# Editing an antibody Fv against ThiS

The target is the sulfur carrier protein ThiS from Shewanella.

Target sequence: MSEISLSLNGQLIQVPANASLLSMLEDQQITLDSVALVRAGEVVPKSLWALTLCEAGDVIELFGVVAGG

Starting Fv, numbered sequentially along each chain: VH: QVQLVQSGAEVKKPGASVKVSCKASGYTFTDRFMHWVRQAPGQGLEWMGRIYPGEGLTKYAPRLQDRVTMTRDTSTSTVYMELSSLRSEDTAVYYCARLHDSEVGLAYWGQGTTVTVSS VL: DVVMTQSPLSLPVTLGQPASISCKSSQSVVNILGYPLLNWFQQRPGQSPRRLIYEASNRASGVPDRFSGSGSGTDFTLKISRVEAEDVGVYYCMQEGQDPFTFGQGTRLEIK

Predicted starting complex, target first:
């Protein structure tokens, strides 16, 4: 299984080639309802996380989001 | 309601394999890792690994990686855990479990499947 | 592997009295956002584990408020403010900050 390297909140992580953003976040033990995801300066809506593949060299930032609860 | 329903008890001889199933309902099966945890009689809990059904991605505990295989069938919303080269030490209750949607931690557990390995 | 060490391993308690269980991890168990991924479970005889506490201090839905969790870094505590007969069972801490997920040895709580 080949792996690719990407930056998540400034930390290099290894993920399987062809992993989606959704599976990467689940693998990182992140509560999916609590974050917004920015990839290379652009917000990626949650509805696209399962459809968007991680790519080598991605720079991904997660920001906490509290929806009033 | 999230439900995890496991296959029935198994009795096996050393050297055989066992395949335990876990049928999921009440959520989008492909979008959540399913975990497997076992518990030998009178002992603590041991995490065995996880599978992401949408992509078939797996991670296994290093102690078991040479003998464990996890698979899924998305048409039946079922995950499988197969453990090969069974030993008496593999006698345990095997659980499937899933993280909570908005809280971390293994919140949903199957009923357990007893696997007995005896000569 | 992160080693999770519970103490005591056996905890006899008088009904109505408090109980306290310690869990120590061999290293930090935070996710990339810095949240401690330390959970507490209760297992009653013959049952599947039941999650009590997530993220070290948050009570899971449906768990009575006599259960509380605390701690940070590598030192964590589960407290029961007033032990009831239904609290008999084995309590486990678990970390999910690193693979493999690892559990403490368990603390058997019993009424003396």
């Amino acid at each position: 299984m080949s792996e690719i390297s990407l930056s998540l909140n400034g930390q290099l992580i290894q993920v399987p080639a062809n992993a989606s953003l959704l599976s990467m976040l689940e693998d990182q033990q992140i509560t999916l309802d609590s974050v917004a995801l920015v990839r290379a300066g652009e917000v990626v809506p949650k509805s696209l996380w399962a459809l968007t593949l991680c790519e080598a060299g991605d720079v991904i930032e997660l920001f906490g989001v509290v929806a009033g609860g | 309601q999230v439900q995890l329903v496991q296959s029935g008890a198994e009795v096996k001889k050393p050297g055989a394999s066992v395949k335990v199933s876990c049928k999921a309902s009440g959520y989008t099966f492909t979008d959540r890792f399913m975990h497997w945890v076992r518990q030998a009689p009178g002992q603590g809990l041991e995490w065995m690994g996880r599978i992401y059904p949408g992509e078939g991605l797996t991670k296994y505990a290093p102690r078991l990686q040479d003998r464990v295989t996890m698979t899924r069938d998305t048409s039946t919303s079922t995950v499988y855990m197969e453990l090969s080269s069974l030993r008496s030490e593999d006698t345990a209750v095997y659980y499937c479990a899933r993280l909570h949607d908005s809280e971390v931690g293994l919140a949903y557990w199957g009923q357990g499947t007893t696997v007995t390995v005896s000569s | 592997d992160v080693v999770m060490t519970q103490s005591p391993l056996s905890l006899p308690v008088t009904l109505g009295q408090p109980a306290s269980i310690s869990c120590k991890s061999s290293q930090s168990v935070v996710n990339i956002l810095g949240y401690p991924l330390l959970n507490w479970f209760q297992q009653r005889p013959g049952q599947s584990p039941r999650r009590l506490i997530y993220e070290a201090s948050n009570r899971a839905s449906g768990v009575p408020d006599r259960f509380s969790g605390s701690g940070s870094g590598t030192d964590f505590t589960l407290k029961i403010s007033r032990v009831e007969a239904e609290d008999v069972g084995v309590y486990y801490c678990m970390q999910e900050g690193q693979d493999p997920f690892t559990f403490g040895q368990g603390t058997r709580l019993e009424i003396k």

All structures and binding effects described here are computed, and none is measured.

## Light-chain L33Y

Problem: Does light-chain L33Y hurt binding?

Solution: Yes, predicted binding suffers badly. Light-chain Leu33 rests against target Ile30 and Leu62, whereas the mutant has no reliable pose. Tyrosine may be too bulky or too polar for this hydrophobic patch. The starting design remains the parent sequence.

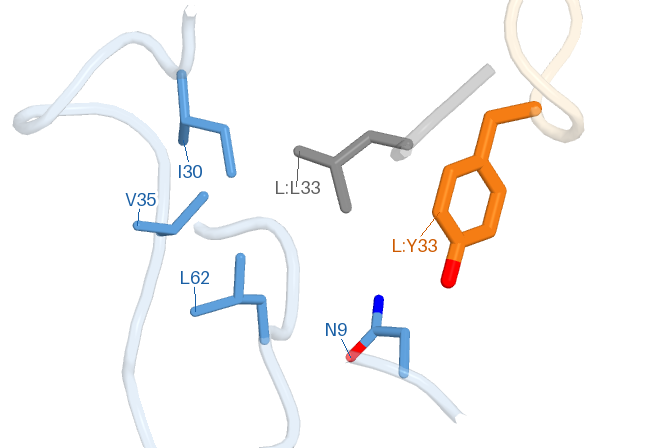
Light-chain L33Y is overlaid on the parent pose, with the old side chain gray, the new one orange, and target Asn9, Ile30, Val35 and Leu62 blue. Here and below, any dashes link polar atoms that lie close in one sampled model; the text follows the consensus of the predictions, so the two can differ.

## Heavy-chain R32A/F33Y and light-chain F101R

Problem: How would you describe the impact of heavy-chain R32A/F33Y with light-chain F101R?

Solution: Negative, most likely. In the parent, heavy-chain Arg32 grazes target Glu26 and Leu32, heavy-chain Phe33 lies against target Glu26 and Asp27, and light-chain Phe101 meets target Gln29. The mutant cannot be placed with confidence, so no single edit can be blamed.

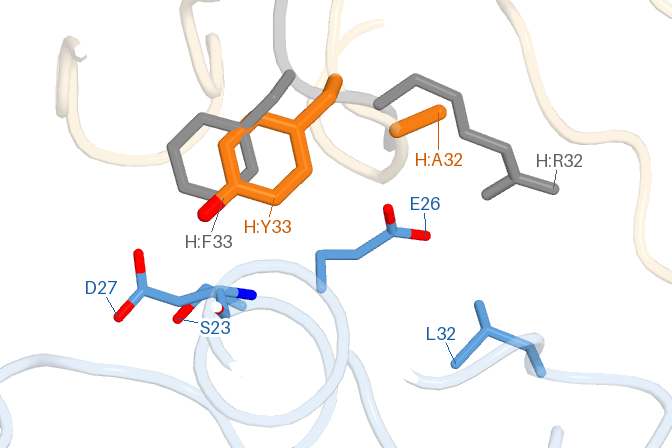
Heavy-chain R32A/F33Y appears beside target Ser23, Glu26, Asp27 and Leu32.

## Heavy-chain F33E/E55R and light-chain I32K

Problem: Is the effect of heavy-chain F33E/E55R with light-chain I32K on affinity positive, negative, or null?

Solution: Strongly negative, by prediction, and no dependable pose emerges. Heavy-chain Glu33 might repel target Glu26 and Asp27, while heavy-chain Arg55 replaces a hydrogen-bond partner of target Ser20 and Ser23. Light-chain Lys32 puts charge where isoleucine meets target Leu8 and Gln11. Any of these could contribute.

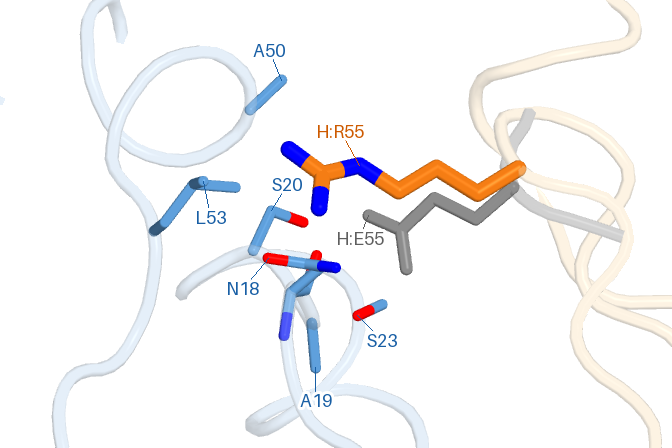
Heavy-chain E55R is overlaid on the parent pose near target Ala19, Ser20 and Ser23.

## Heavy-chain F33Y

Problem: Would you expect heavy-chain F33Y alone to destabilise the complex?

Solution: No, predicted stability stays about the same. Tyrosine keeps the ring against target Glu26 and Asp27 and adds hydrogen bonds to both. These may only repay the cost of shedding water, and the edit is not kept.

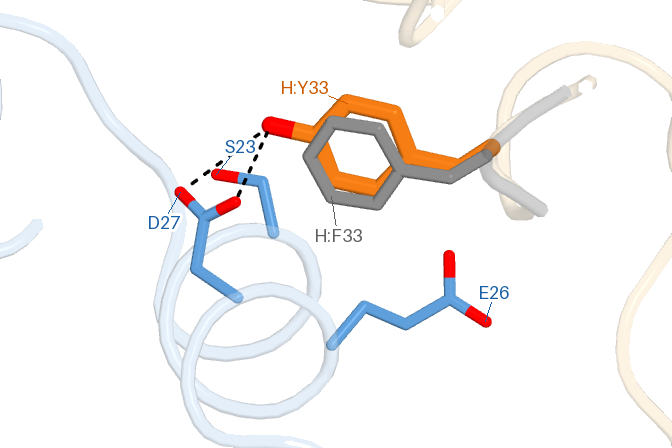
Heavy-chain F33Y is shown with target Ser23, Glu26 and Asp27.

## Heavy-chain Y52F

Problem: Does heavy-chain Y52F weaken the interaction with the target?

Solution: No, the modelled interaction tightens. In CDR-H2, tyrosine contacts target Ser23, while phenylalanine reaches both Ser23 and Leu22 on the same helix. Losing the hydroxyl may let the ring settle more comfortably. This mutant becomes the parent sequence.

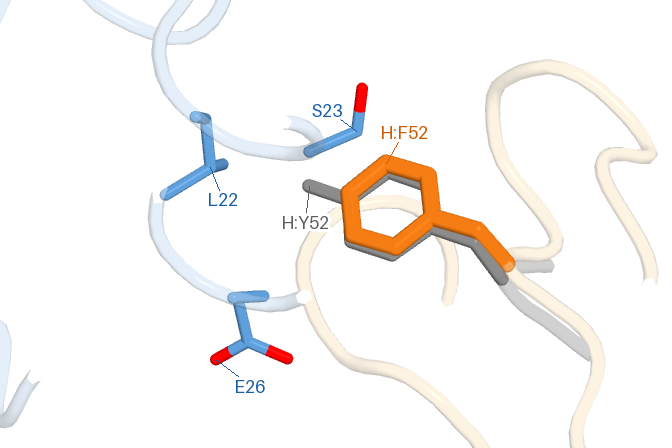
Heavy-chain Y52F sits beside target Leu22, Ser23 and Glu26.

## Heavy-chain R32L/E55N and light-chain E96S

Problem: Does heavy-chain R32L/E55N with light-chain E96S hurt binding?

Solution: No, it is predicted to help, and the pose shifts. Heavy-chain position 32 trades a salt bridge with target Glu26 for packing. Heavy-chain position 55 moves its hydrogen bonds from target Ser20 and Ser23 to the backbone of Ser2 and Ala17. Light-chain Ser96 hydrogen-bonds to target Gln29, which the glutamate hardly reaches.

Removing two carboxylates may suit this acidic target, though the contributions cannot be separated. All three edits enter the parent sequence.

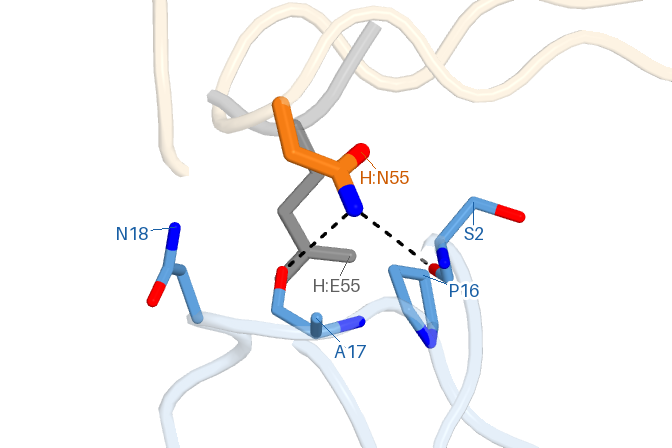
Heavy-chain E55N appears near target Ser2, Pro16 and Ala17, with the old binder overlaid on the new pose.

## Heavy-chain F52L

Problem: How would you describe the impact of heavy-chain F52L on binding?

Solution: Strongly negative, the prediction says. Heavy-chain Phe52 now spans target Pro16, Ala19 and Ser23. Leucine retains only Ser23 and the pose shifts, suggesting that a broad, flat ring helps hold this arrangement together.

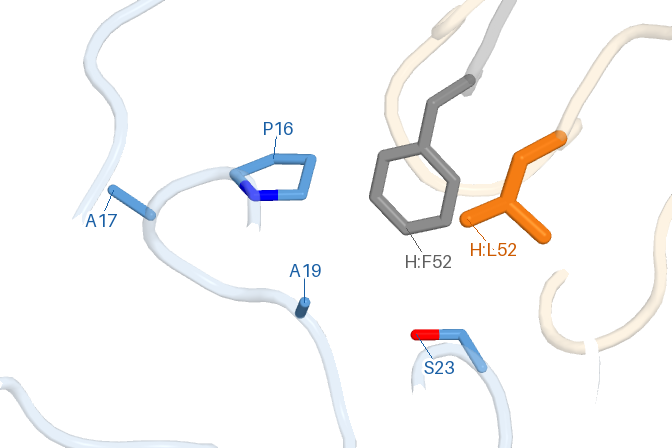
Heavy-chain F52L is shown with target Pro16, Ala19 and Ser23.

## Heavy-chain E103K

Problem: Is the effect of heavy-chain E103K on affinity positive, negative, or null?

Solution: Negative, as computed. The CDR-H3 glutamate sits near the like charge of target Asp33, but also lies against target Leu32 and Lys46. Lysine merely brushes Asp33. The lost packing, perhaps with repulsion from Lys46, seems to outweigh any charge relief.

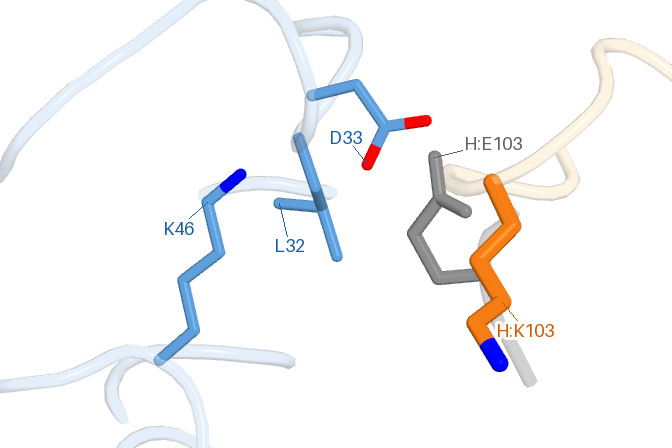
Heavy-chain E103K appears beside target Leu32, Asp33 and Lys46.

## Heavy-chain F33W/F52M/N55M

Problem: Would you expect heavy-chain F33W/F52M/N55M to destabilise the complex?

Solution: Yes, the modelled complex is less stable. Heavy-chain Trp33 gains hydrogen bonds to target Glu26 and Asp27 but loses Pro16. Heavy-chain Met52 keeps only target Ser23, and heavy-chain Met55 exchanges hydrogen bonds to the target backbone for packing against Pro16 and Ala19. The reduced contact at position 52 echoes F52L, although it is not isolated here.

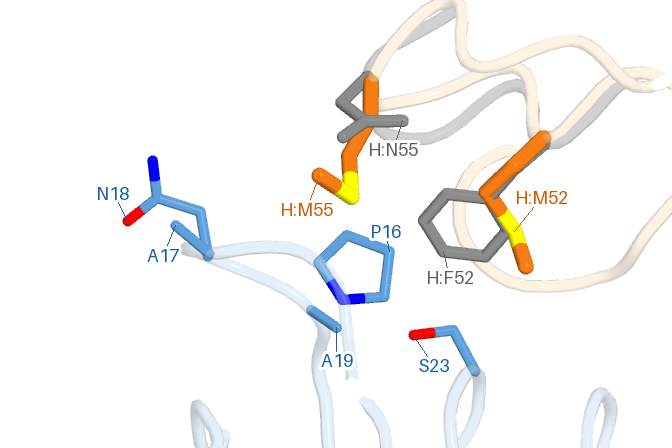
Heavy-chain F52M/N55M appears near target Pro16, Ala19 and Ser23, with the old binder overlaid on the new pose.

## Heavy-chain V104F and light-chain L37K/S96N

Problem: Does heavy-chain V104F with light-chain L37K/S96N weaken the interaction?

Solution: Yes, it is expected to. Light-chain Lys37 keeps leucine's contact with target Gln29 and adds a hydrogen bond to its backbone. Light-chain Asn96 still bonds to Gln29 but loses serine's backbone hydrogen bond. Heavy-chain position 104 only skims the target either way. These mixed changes do not clearly explain the decline.

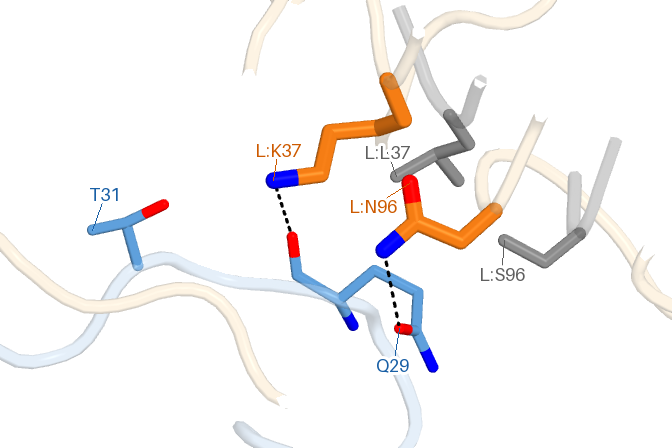
Light-chain L37K/S96N is shown with target Gln29 and Thr31.

## Heavy-chain F33S and light-chain N31L/I32F

Problem: Does heavy-chain F33S with light-chain N31L/I32F hurt binding?

Solution: Yes, predicted binding falls sharply, leaving the pose uncertain. Heavy-chain Ser33 lacks the ring that meets target Pro16 and Asp27. The side chain of light-chain Leu31 cannot hydrogen-bond to the backbone of target Gln29 as asparagine does, and light-chain Phe32 may crowd target Leu8 and Gln11.

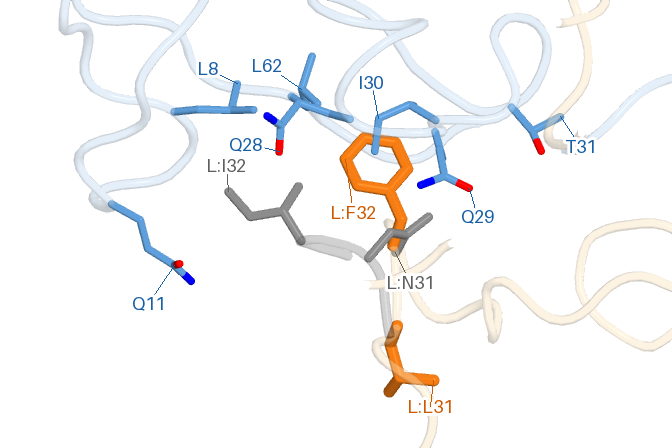
Light-chain N31L/I32F is overlaid on the parent pose near target Leu8, Gln11, Gln29 and Ile30.

## Heavy-chain F52Y/S102D and light-chain S96E

Problem: How would you describe the impact of heavy-chain F52Y/S102D with light-chain S96E?

Solution: Very negative, most likely, with no trustworthy pose. Two edits undo changes already carried forward, at the ring facing target Pro16, Ala19 and Ser23 and at the serine bonded to target Gln29. Heavy-chain Asp102 also puts a negative charge where serine touches target Glu26, which may add repulsion.

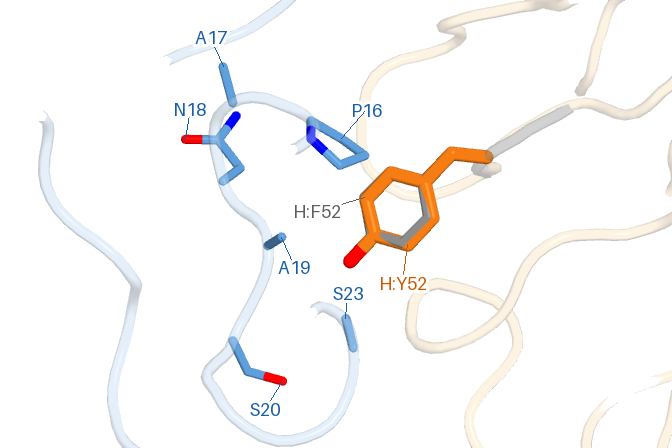
Heavy-chain F52Y is overlaid on the parent pose near target Pro16, Ala19 and Ser23.

## Light-chain I32L

Problem: Is the effect of light-chain I32L on affinity positive, negative, or null?

Solution: Negative, by prediction. Leucine keeps isoleucine's contacts with target Leu8 and Gln11 and adds Asn9, so the contacts do not explain the loss. Isoleucine's branching near the backbone may fit this CDR-L1 position better.

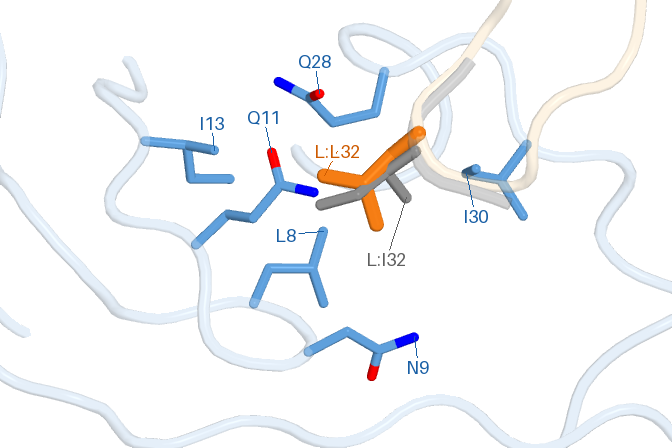
Light-chain I32L sits beside target Leu8, Asn9 and Gln11.

## Heavy-chain L32R/H100G and light-chain Y35N

Problem: Would you expect heavy-chain L32R/H100G with light-chain Y35N to destabilise the complex?

Solution: No, the complex is predicted to be much more stable. Heavy-chain Arg32 keeps leucine's packing against target Glu26 and restores the salt bridge. Heavy-chain Gly100 gives up histidine's contact with target Gln29, and light-chain position 35 has no lasting contact before or after.

Elsewhere, heavy-chain Phe33 regains target Glu26 and heavy-chain Arg50 pairs with target Asp27, while heavy-chain Glu103 loses its packing. Better charge pairing and loop adjustment may both contribute, but no edit is isolated. All three enter the parent sequence.

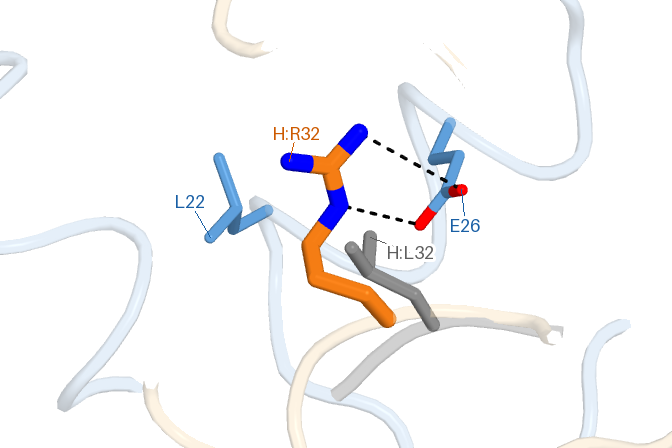
Heavy-chain L32R is shown with target Leu22 and Glu26.

## Heavy-chain L57R and light-chain N31V/L33W

Problem: Does heavy-chain L57R with light-chain N31V/L33W weaken the interaction?

Solution: Yes, the computed interaction is far weaker, with no convincing pose. Heavy-chain Arg57 replaces a leucine lying against target Glu3 and Pro16, and light-chain Val31 lacks the amide that bonds to target Gln29. Light-chain Trp33 may, like tyrosine earlier, be too large beside target Ile30 and Leu62.

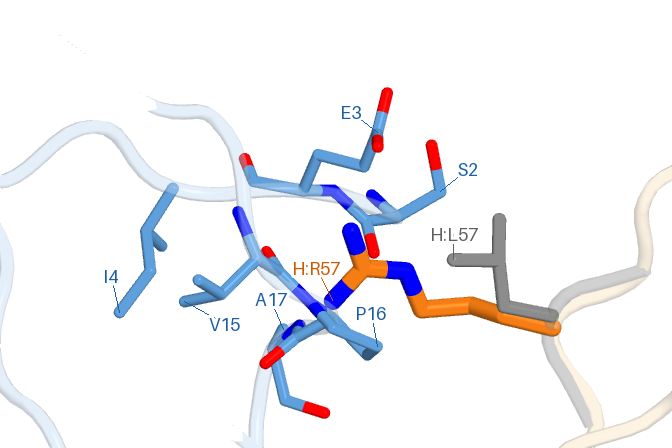
Heavy-chain L57R is overlaid on the parent pose near target Glu3 and Pro16.

## Heavy-chain N55F/S102L and light-chain F101S

Problem: How would you describe the impact of heavy-chain N55F/S102L with light-chain F101S?

Solution: Strongly negative, as modelled. Heavy-chain Phe55 touches target Met1, Pro16, Asn18 and Ala19 but forfeits the hydrogen bonds to Ser2 and Ala17. Heavy-chain Leu102 keeps the backbone bond to target Leu32 and adds one to Asp33, while light-chain Ser101 loses a faint contact with target Gln29. The added contacts may not compensate for asparagine's bonds, though the cause remains uncertain.

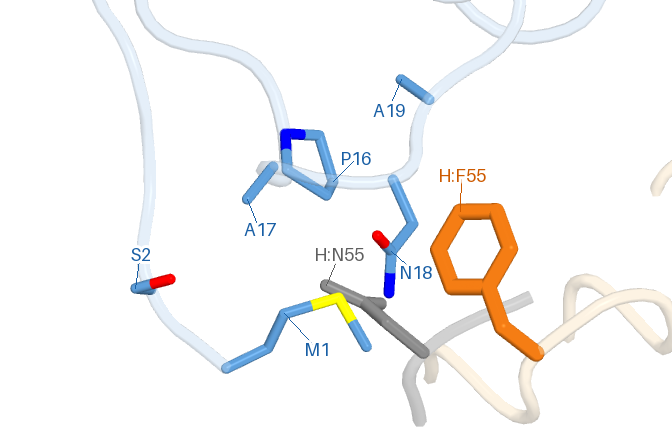
Heavy-chain N55F appears among target Met1, Ser2, Pro16, Ala17, Asn18 and Ala19.

## Heavy-chain S102K

Problem: Is the effect of heavy-chain S102K on affinity positive, negative, or null?

Solution: Essentially null, by prediction. Serine and lysine make the same backbone-to-backbone hydrogen bond with target Leu32, which may explain the tolerance. The edit is not kept.

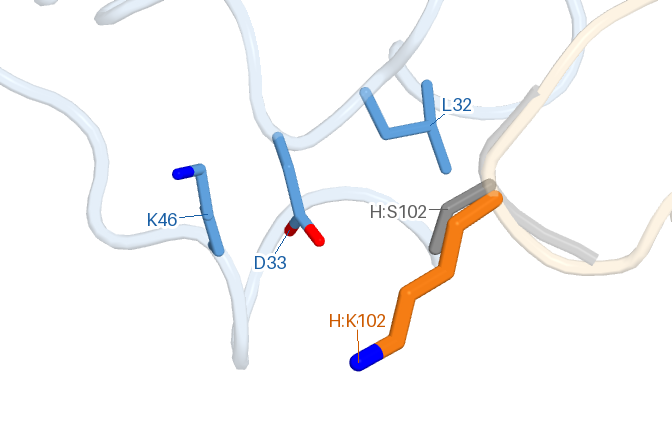
Heavy-chain S102K sits beside target Leu32, Asp33 and Lys46.

## What ThiS wants from a binder

The best design carries heavy-chain Y52F/E55N/H100G and light-chain Y35N/E96S, with heavy-chain Arg32 back in place. It is predicted to bind far better than the start, and its interface is modelled with confidence.

Final sequence: VH: QVQLVQSGAEVKKPGASVKVSCKASGYTFTDRFMHWVRQAPGQGLEWMGRIFPGNGLTKYAPRLQDRVTMTRDTSTSTVYMELSSLRSEDTAVYYCARLGDSEVGLAYWGQGTTVTVSS VL: DVVMTQSPLSLPVTLGQPASISCKSSQSVVNILGNPLLNWFQQRPGQSPRRLIYEASNRASGVPDRFSGSGSGTDFTLKISRVEAEDVGVYYCMQSGQDPFTFGQGTRLEIK

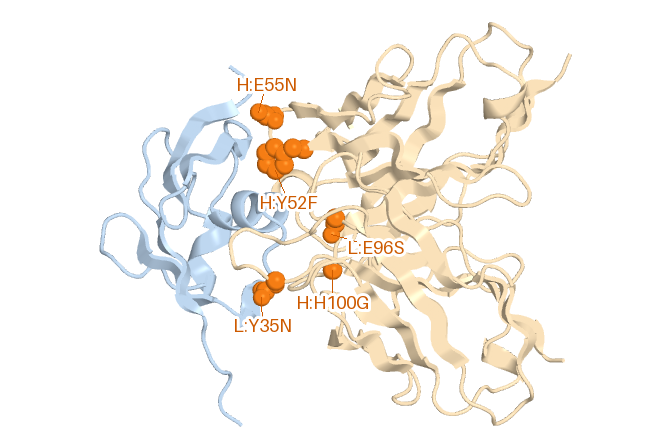
The whole final complex shows the target in pale blue, the binder in pale orange, and side chains that differ from the start as orange spheres.

On the heavy chain, the predictions favor positive charges facing the target's acids: Arg32 with target Glu26, Arg50 with target Asp27, and Lys59 with target Glu3. They favor rings at heavy-chain positions 33 and 52, against target Pro16 and the nearby helix, with phenylalanine outperforming tyrosine and leucine at 52. Small, neutral hydrogen-bonding residues appear to suit heavy-chain 55 and light-chain 96, although that evidence comes from combined edits.

On the light chain, they favor aliphatic Ile32 and Leu33 against target Leu8, Ile30 and Leu62, with Asn31 bonding to the backbone of target Gln29.

The predictions argue against large aromatics at light-chain 33, even a leucine swap at light-chain 32, lysine at heavy-chain 103, and losing the ring at heavy-chain 52. Extra contacts alone do not ensure better predicted binding.